Researcher: The target is an LprI-like N-terminal domain-containing protein from an unclassified Caulobacter, possibly just one domain of it. Our binder is a nanobody.

Target sequence: MEQVQCFAGSRVAEDARLNRVYKALMARLKPAQRLALRDEQRAWIKDRDAACLPYYDETQYGQQGKVDGEECIIDRTILRANALARIGRR

Starting nanobody: EVQLQASGGGLVQPGGSLRLSCAASGITYDIFEMSWYRQAPGKQREVVATIVGATLAFYQDSVEGRFTISRDMAKNTVYLQMNSLKPEDTAVYFCNAIEYTLRQRDYWGQGTQVTVSS

Where is the site?

Modeller: On a mostly helical surface. Numbering each chain sequentially, the binder's CDR2 lies by target Gln33 and Glu40, CDR1 by Ala83, Ile87 and Arg90, and CDR3 by Leu79 and Arg86. Every verdict on binding comes from a predicted interface, so structures and outcomes alike are computed, not measured.

Researcher: Tell me plainly whether changing the binder's valine 52 to threonine helps or harms binding.

Modeller: Neither, in the prediction. Both side chains rest against target Ile87, probably because their shapes are similar. Binder Leu56 and Tyr100 gain hydrogen bonds involving backbone atoms, to no evident benefit. The starting design remains the current lead.

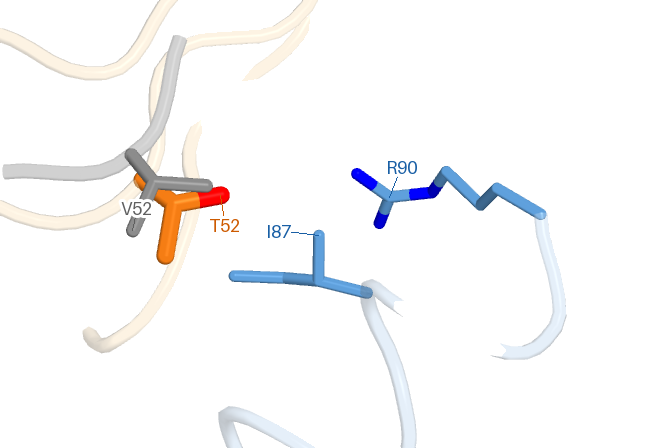
Valine 52 to threonine near target Ile87 and Arg90, with the old side chain gray, the new one orange and target residues blue. These views use one predicted model apiece and draw its polar contacts as dashes; only those that persist from model to model count as bonds in the text.

Researcher: Does glutamate 33 to leucine leave affinity intact?

Modeller: Yes, predicted affinity holds. The salt bridge to target Arg90 goes, leucine only grazes Ile87 and Arg90, and binder Thr55 loses its backbone hydrogen bond to Glu40. The bridge seems dispensable here, but the substitution isn't kept.

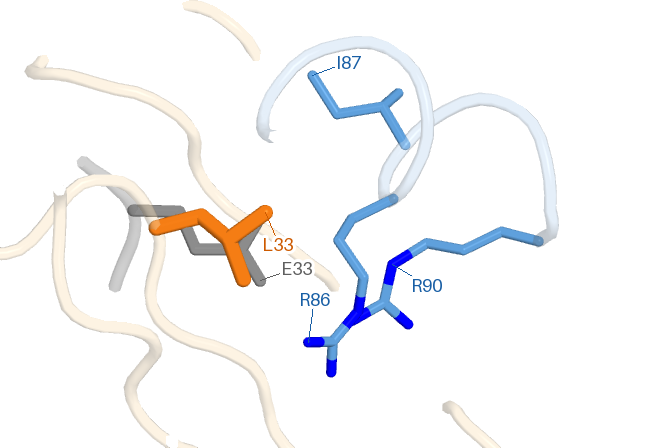
Glutamate 33 to leucine, with target Arg86, Ile87 and Arg90.

Researcher: Would phenylalanine 32 to valine with leucine 56 to glutamate make binding worse or better?

Modeller: Worse, by prediction, and the mutant can't be placed reliably. In the current lead, Phe32 covers target Ala83 and Ile87, while Leu56 nestles among Gln33, Ala36 and Leu37. Shrinking one hydrophobic group or charging the other near target Glu40 could each be responsible.

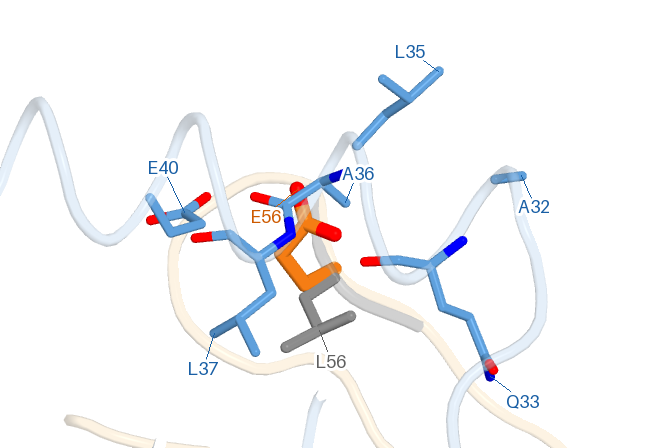
Leucine 56 to glutamate, overlaid on the earlier pose, near target Gln33, Ala36, Leu37 and Glu40.

Researcher: Does tyrosine 100 to isoleucine impair binding?

Modeller: No, modelled binding is about the same. Tyrosine hydrogen-bonds to target Trp44 and lies against Leu79 and Arg80. Isoleucine gives up the bond but meets Leu79 and Ala83, which may compensate. The current lead stands.

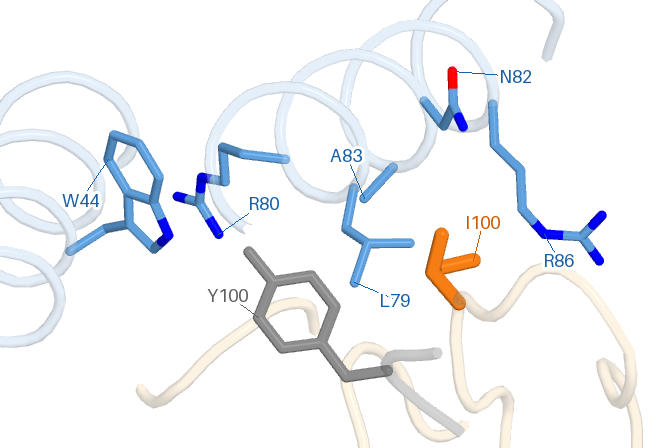
Tyrosine 100 to isoleucine, with target Trp44, Leu79, Arg80 and Ala83.

Researcher: What would you anticipate from leucine 56 to isoleucine?

Modeller: A predicted decline, with no trustworthy pose. Isoleucine is as large and hydrophobic as leucine but branches closer to the backbone. I infer that the patch formed by target Gln33, Ala36 and Leu37 is sensitive to shape, so leucine stays.

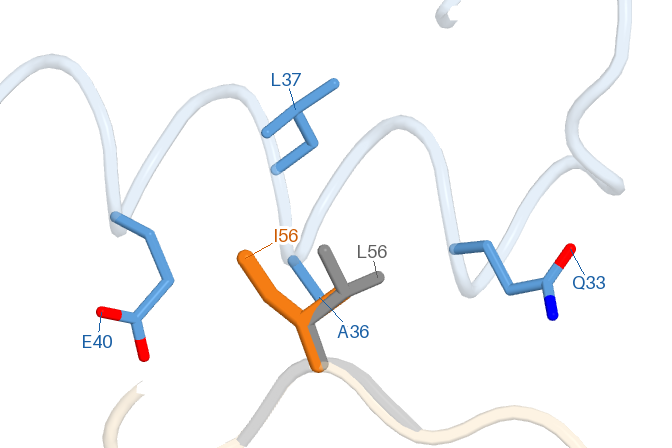
Leucine 56 to isoleucine, overlaid on the earlier pose, near target Gln33, Ala36, Leu37 and Glu40.

Researcher: Does isoleucine 98 to glutamine help or harm?

Modeller: Neither, as computed. Glutamine keeps isoleucine's contact with target Arg86 and adds a hydrogen bond to it. That bond may merely replace one to water. The current lead is unchanged.

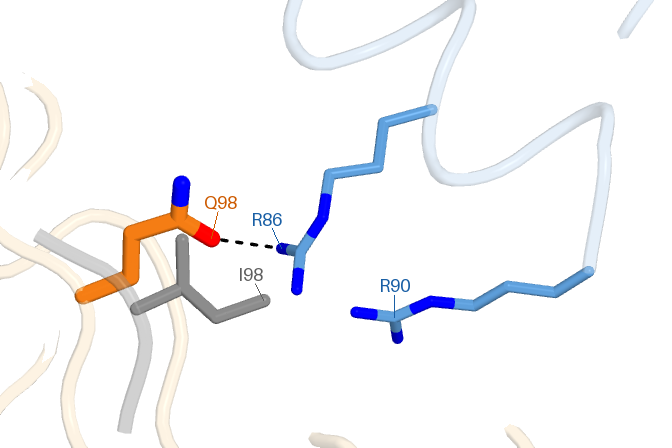
Isoleucine 98 to glutamine, with target Arg86 and Arg90.

Researcher: Is affinity intact after glycine 53 to serine plus tyrosine 100 to leucine?

Modeller: No, predicted affinity drops and the pose becomes uncertain. Gly53 lightly touches target Glu40, where a side chain might crowd the loop, and leucine cannot make tyrosine's bond to Trp44. Isoleucine's tolerance at 100 casts some suspicion on the serine, but neither substitution is isolated, and neither is kept.

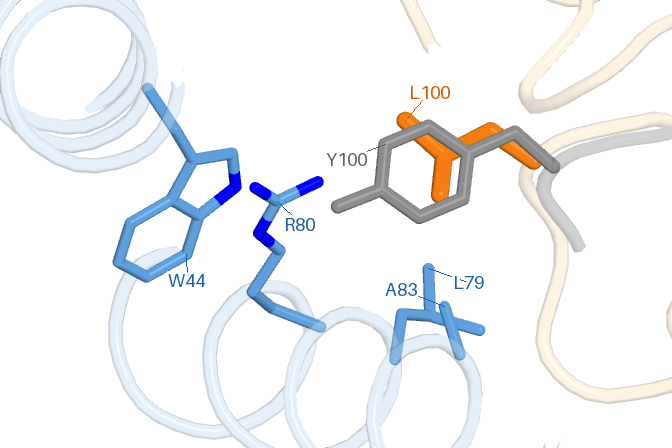
Tyrosine 100 to leucine, with target Trp44, Leu79, Arg80 and Ala83.

Researcher: Would threonine 101 to valine be better or worse?

Modeller: Neither, the prediction says. Threonine skims target Leu79, and valine skims Leu79 and Arg76. Binder Ile98, Tyr100 and Leu102 lose contacts, and binder Asp30 approaches the like-charged target Asp47. The contacts don't explain why this costs so little. Threonine stays.

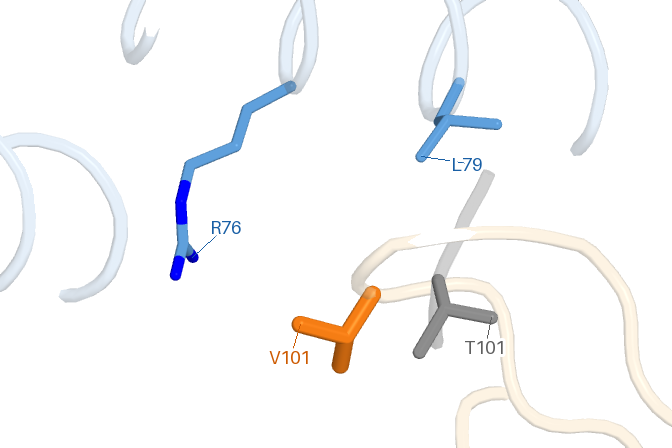
Threonine 101 to valine near target Arg76 and Leu79, with the old binder overlaid on the new pose.

Researcher: Does tyrosine 100 to asparagine impair binding?

Modeller: No, expected binding is left intact. Asparagine loses the bond to target Trp44 and only brushes Leu79 and Ala83. This design apparently depends little on the ring, though the mutant doesn't displace the current lead.

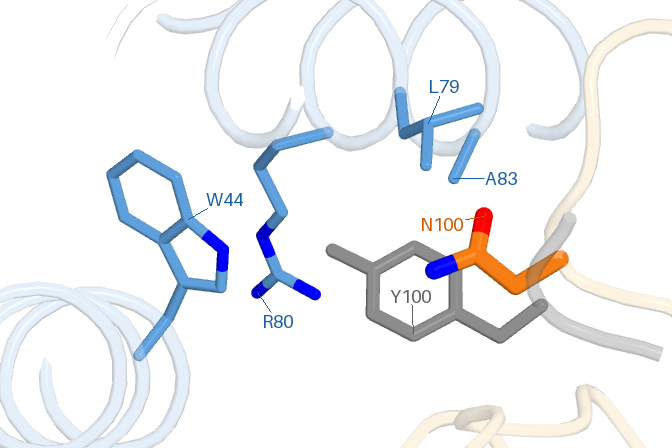
Tyrosine 100 to asparagine, with target Trp44, Leu79, Arg80 and Ala83.

Researcher: What do you anticipate from aspartate 106 to glutamate?

Modeller: A large predicted improvement, making this the current lead. Oddly, aspartate's salt bridge with target Arg86 gives way to a faint contact, while binder Gln104 gains a hydrogen bond to the backbone of target Asn82. The longer side chain may let CDR3 settle differently, but the contacts hardly explain so large a gain.

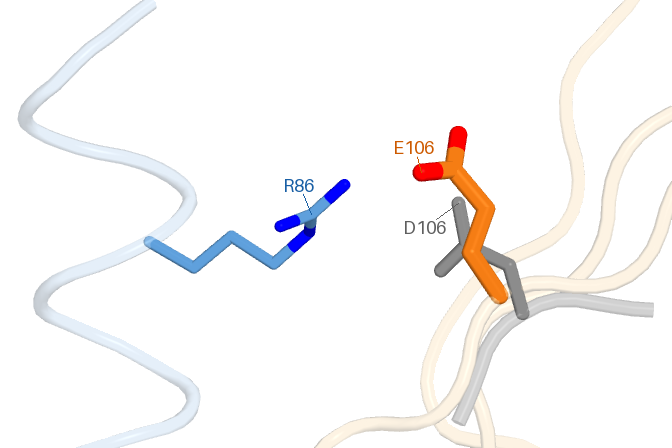
Aspartate 106 to glutamate, with target Arg86.

Researcher: With Glu106 in place, does tyrosine 100 to isoleucine help or harm?

Modeller: It harms predicted binding. Tyrosine here lies against target Leu79, Arg80 and Ala83, and isoleucine loses Arg80. Binder Leu102 also leaves Leu79, and Gln104 loses its bond to Asn82. The ring may now support the loop's arrangement, so it stays.

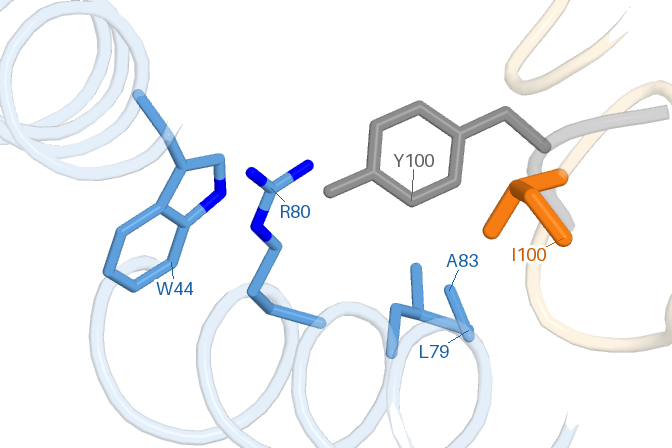
Tyrosine 100 to isoleucine in the Glu106 design, with target Trp44, Leu79, Arg80 and Ala83.

Researcher: Do glutamate 33 to leucine and glutamine 104 to leucine together leave affinity intact?

Modeller: No, computed affinity falls sharply. Glu33's salt bridges, now to both target Arg86 and Arg90, disappear, as does Gln104's bond to Asn82. Binder Thr50 loses Arg90, and Ala54 its bond to Glu40. Leu104 gains contacts with Leu79, Asn82, Ala83 and Arg86, and Glu106 bridges to Arg86, evidently without compensating. Leu33 was tolerated earlier, but in a different design, so I can't assign blame. Both are dropped.

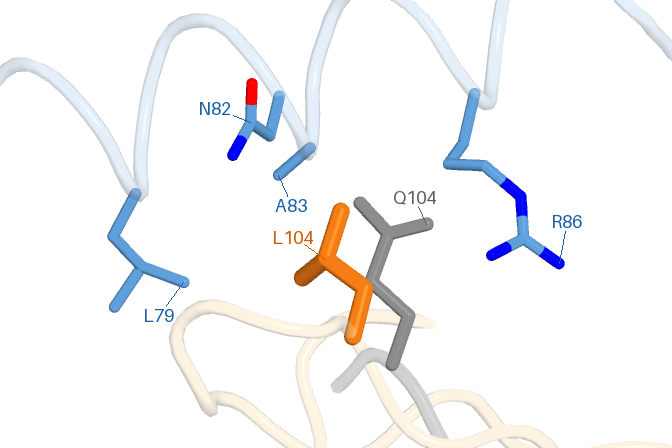
Glutamine 104 to leucine, with target Leu79, Asn82, Ala83 and Arg86.

Researcher: Would isoleucine 98 to valine make the binder worse or better?

Modeller: Better, as modelled, and it becomes the current lead. Valine still touches target Arg86, which now also contacts binder Gln104 and forms a salt bridge with Glu106. Removing one carbon plausibly makes room for those neighbours to close around the arginine.

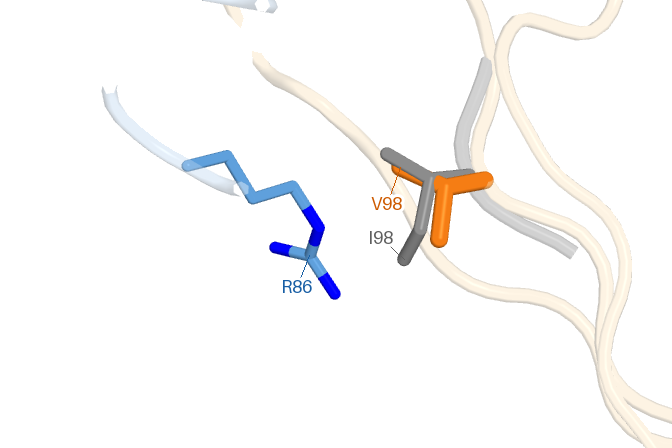
Isoleucine 98 to valine, with target Arg86.

Researcher: With Val98 added, does tyrosine 100 to isoleucine impair binding?

Modeller: Yes, severely, in the prediction. Tyrosine's firm contact with target Leu79 and Ala83 becomes marginal, and both the Gln104 bond to Asn82 and the Glu106 bridge to Arg86 vanish. Tyrosine stays. It seems to matter more once the rest of CDR3 has contacts that depend on it.

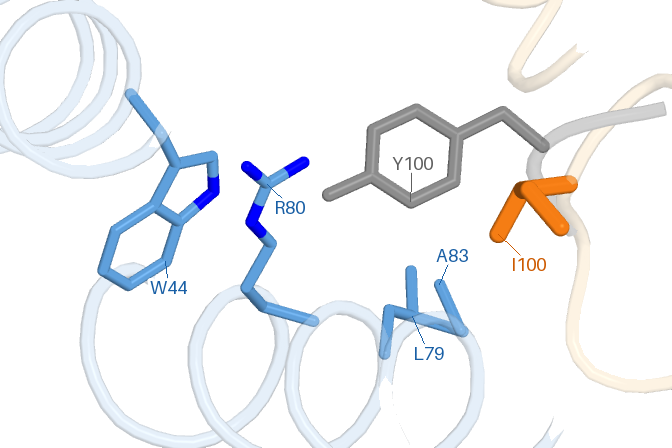
Tyrosine 100 to isoleucine in the Val98 design, with target Trp44, Leu79, Arg80 and Ala83.

Researcher: What would you anticipate from phenylalanine 32 to tryptophan with glutamine 104 to glutamate?

Modeller: A decline in predicted binding. Tryptophan keeps target Ala83 but trades Ile87 for Arg80 and Leu84, while Glu104 swaps the Asn82 hydrogen bond for a bridge to Arg86. Binder Thr55 loses its bonds to Glu40, and Phe58 its contact with Gln33. The bulkier ring may displace CDR2, though either substitution could be at fault. The current lead stands.

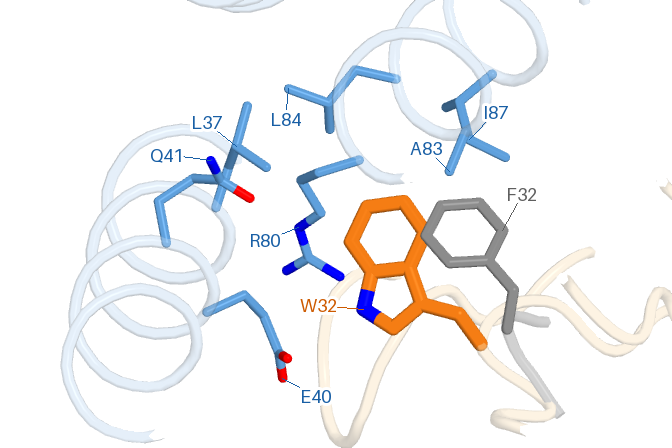
Phenylalanine 32 to tryptophan, with target Glu40, Arg80, Ala83, Leu84 and Ile87.

Researcher: Do threonine 50 to serine and alanine 57 to threonine help or harm?

Modeller: They help predicted binding and are carried forward. Position 50 only grazes target Arg90 before and after, and position 57 keeps its backbone hydrogen bond to Gln33. The contacts don't account for the gain, and neither substitution can be credited alone.

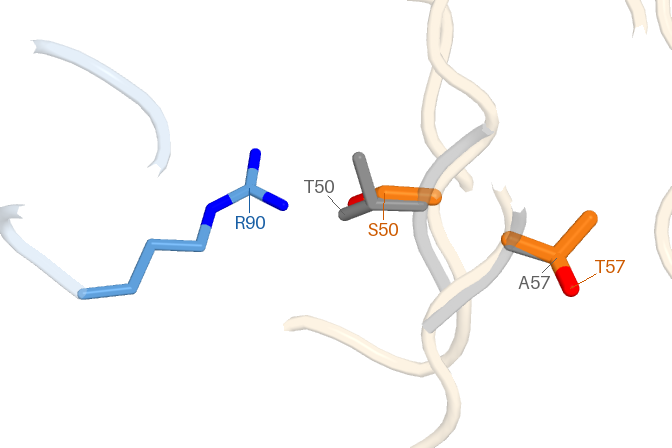
Threonine 50 to serine and alanine 57 to threonine, with target Arg90.

Researcher: Which design is best overall?

Modeller: That last mutant, combining Ser50, Thr57, Val98 and Glu106. It is predicted to bind far better than the start, with a confidently modelled interface.

Final nanobody: EVQLQASGGGLVQPGGSLRLSCAASGITYDIFEMSWYRQAPGKQREVVASIVGATLTFYQDSVEGRFTISRDMAKNTVYLQMNSLKPEDTAVYFCNAVEYTLRQREYWGQGTQVTVSS

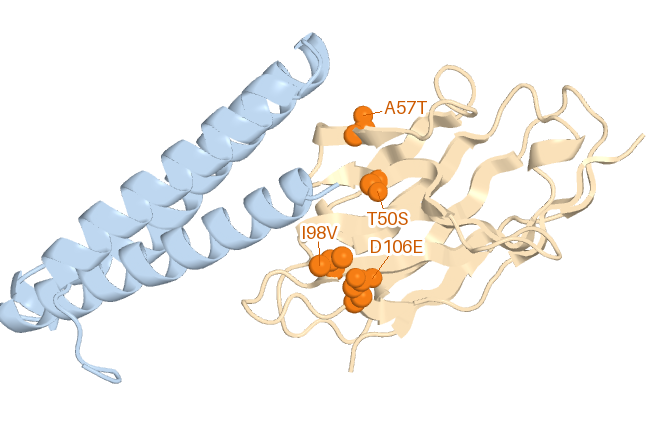
The final complex, with the target pale blue, the binder pale orange and side chains that differ from the start as orange spheres.

Researcher: So what does this target want from a binder?

Modeller: The predictions favor hydrophobic cover on its helices, with binder Phe32, Val52 and Phe58 around target Ile87, and leucine specifically at 56, against Ala36 and Leu37. Binder Ala54 and Thr55 hydrogen-bond to target Glu40, and Thr57 to Gln33. Acidic side chains meet the basic ones: binder Glu33 pairs with Arg86 and Arg90, and Glu64 with Lys30.

In CDR3, they favor a small hydrophobic residue at 98 and glutamate at 106 beside target Arg86, Gln104 reaching the Asn82 backbone, and Tyr100 and Leu102 over Leu79.

Avoid isoleucine at 56 and, once CDR3 is arranged this way, at 100. Be wary of changing 32, 53 or 104, although those warnings come only from paired substitutions. An extra hydrogen bond need not improve predicted binding, and a substitution tolerated in one design may be costly in the next.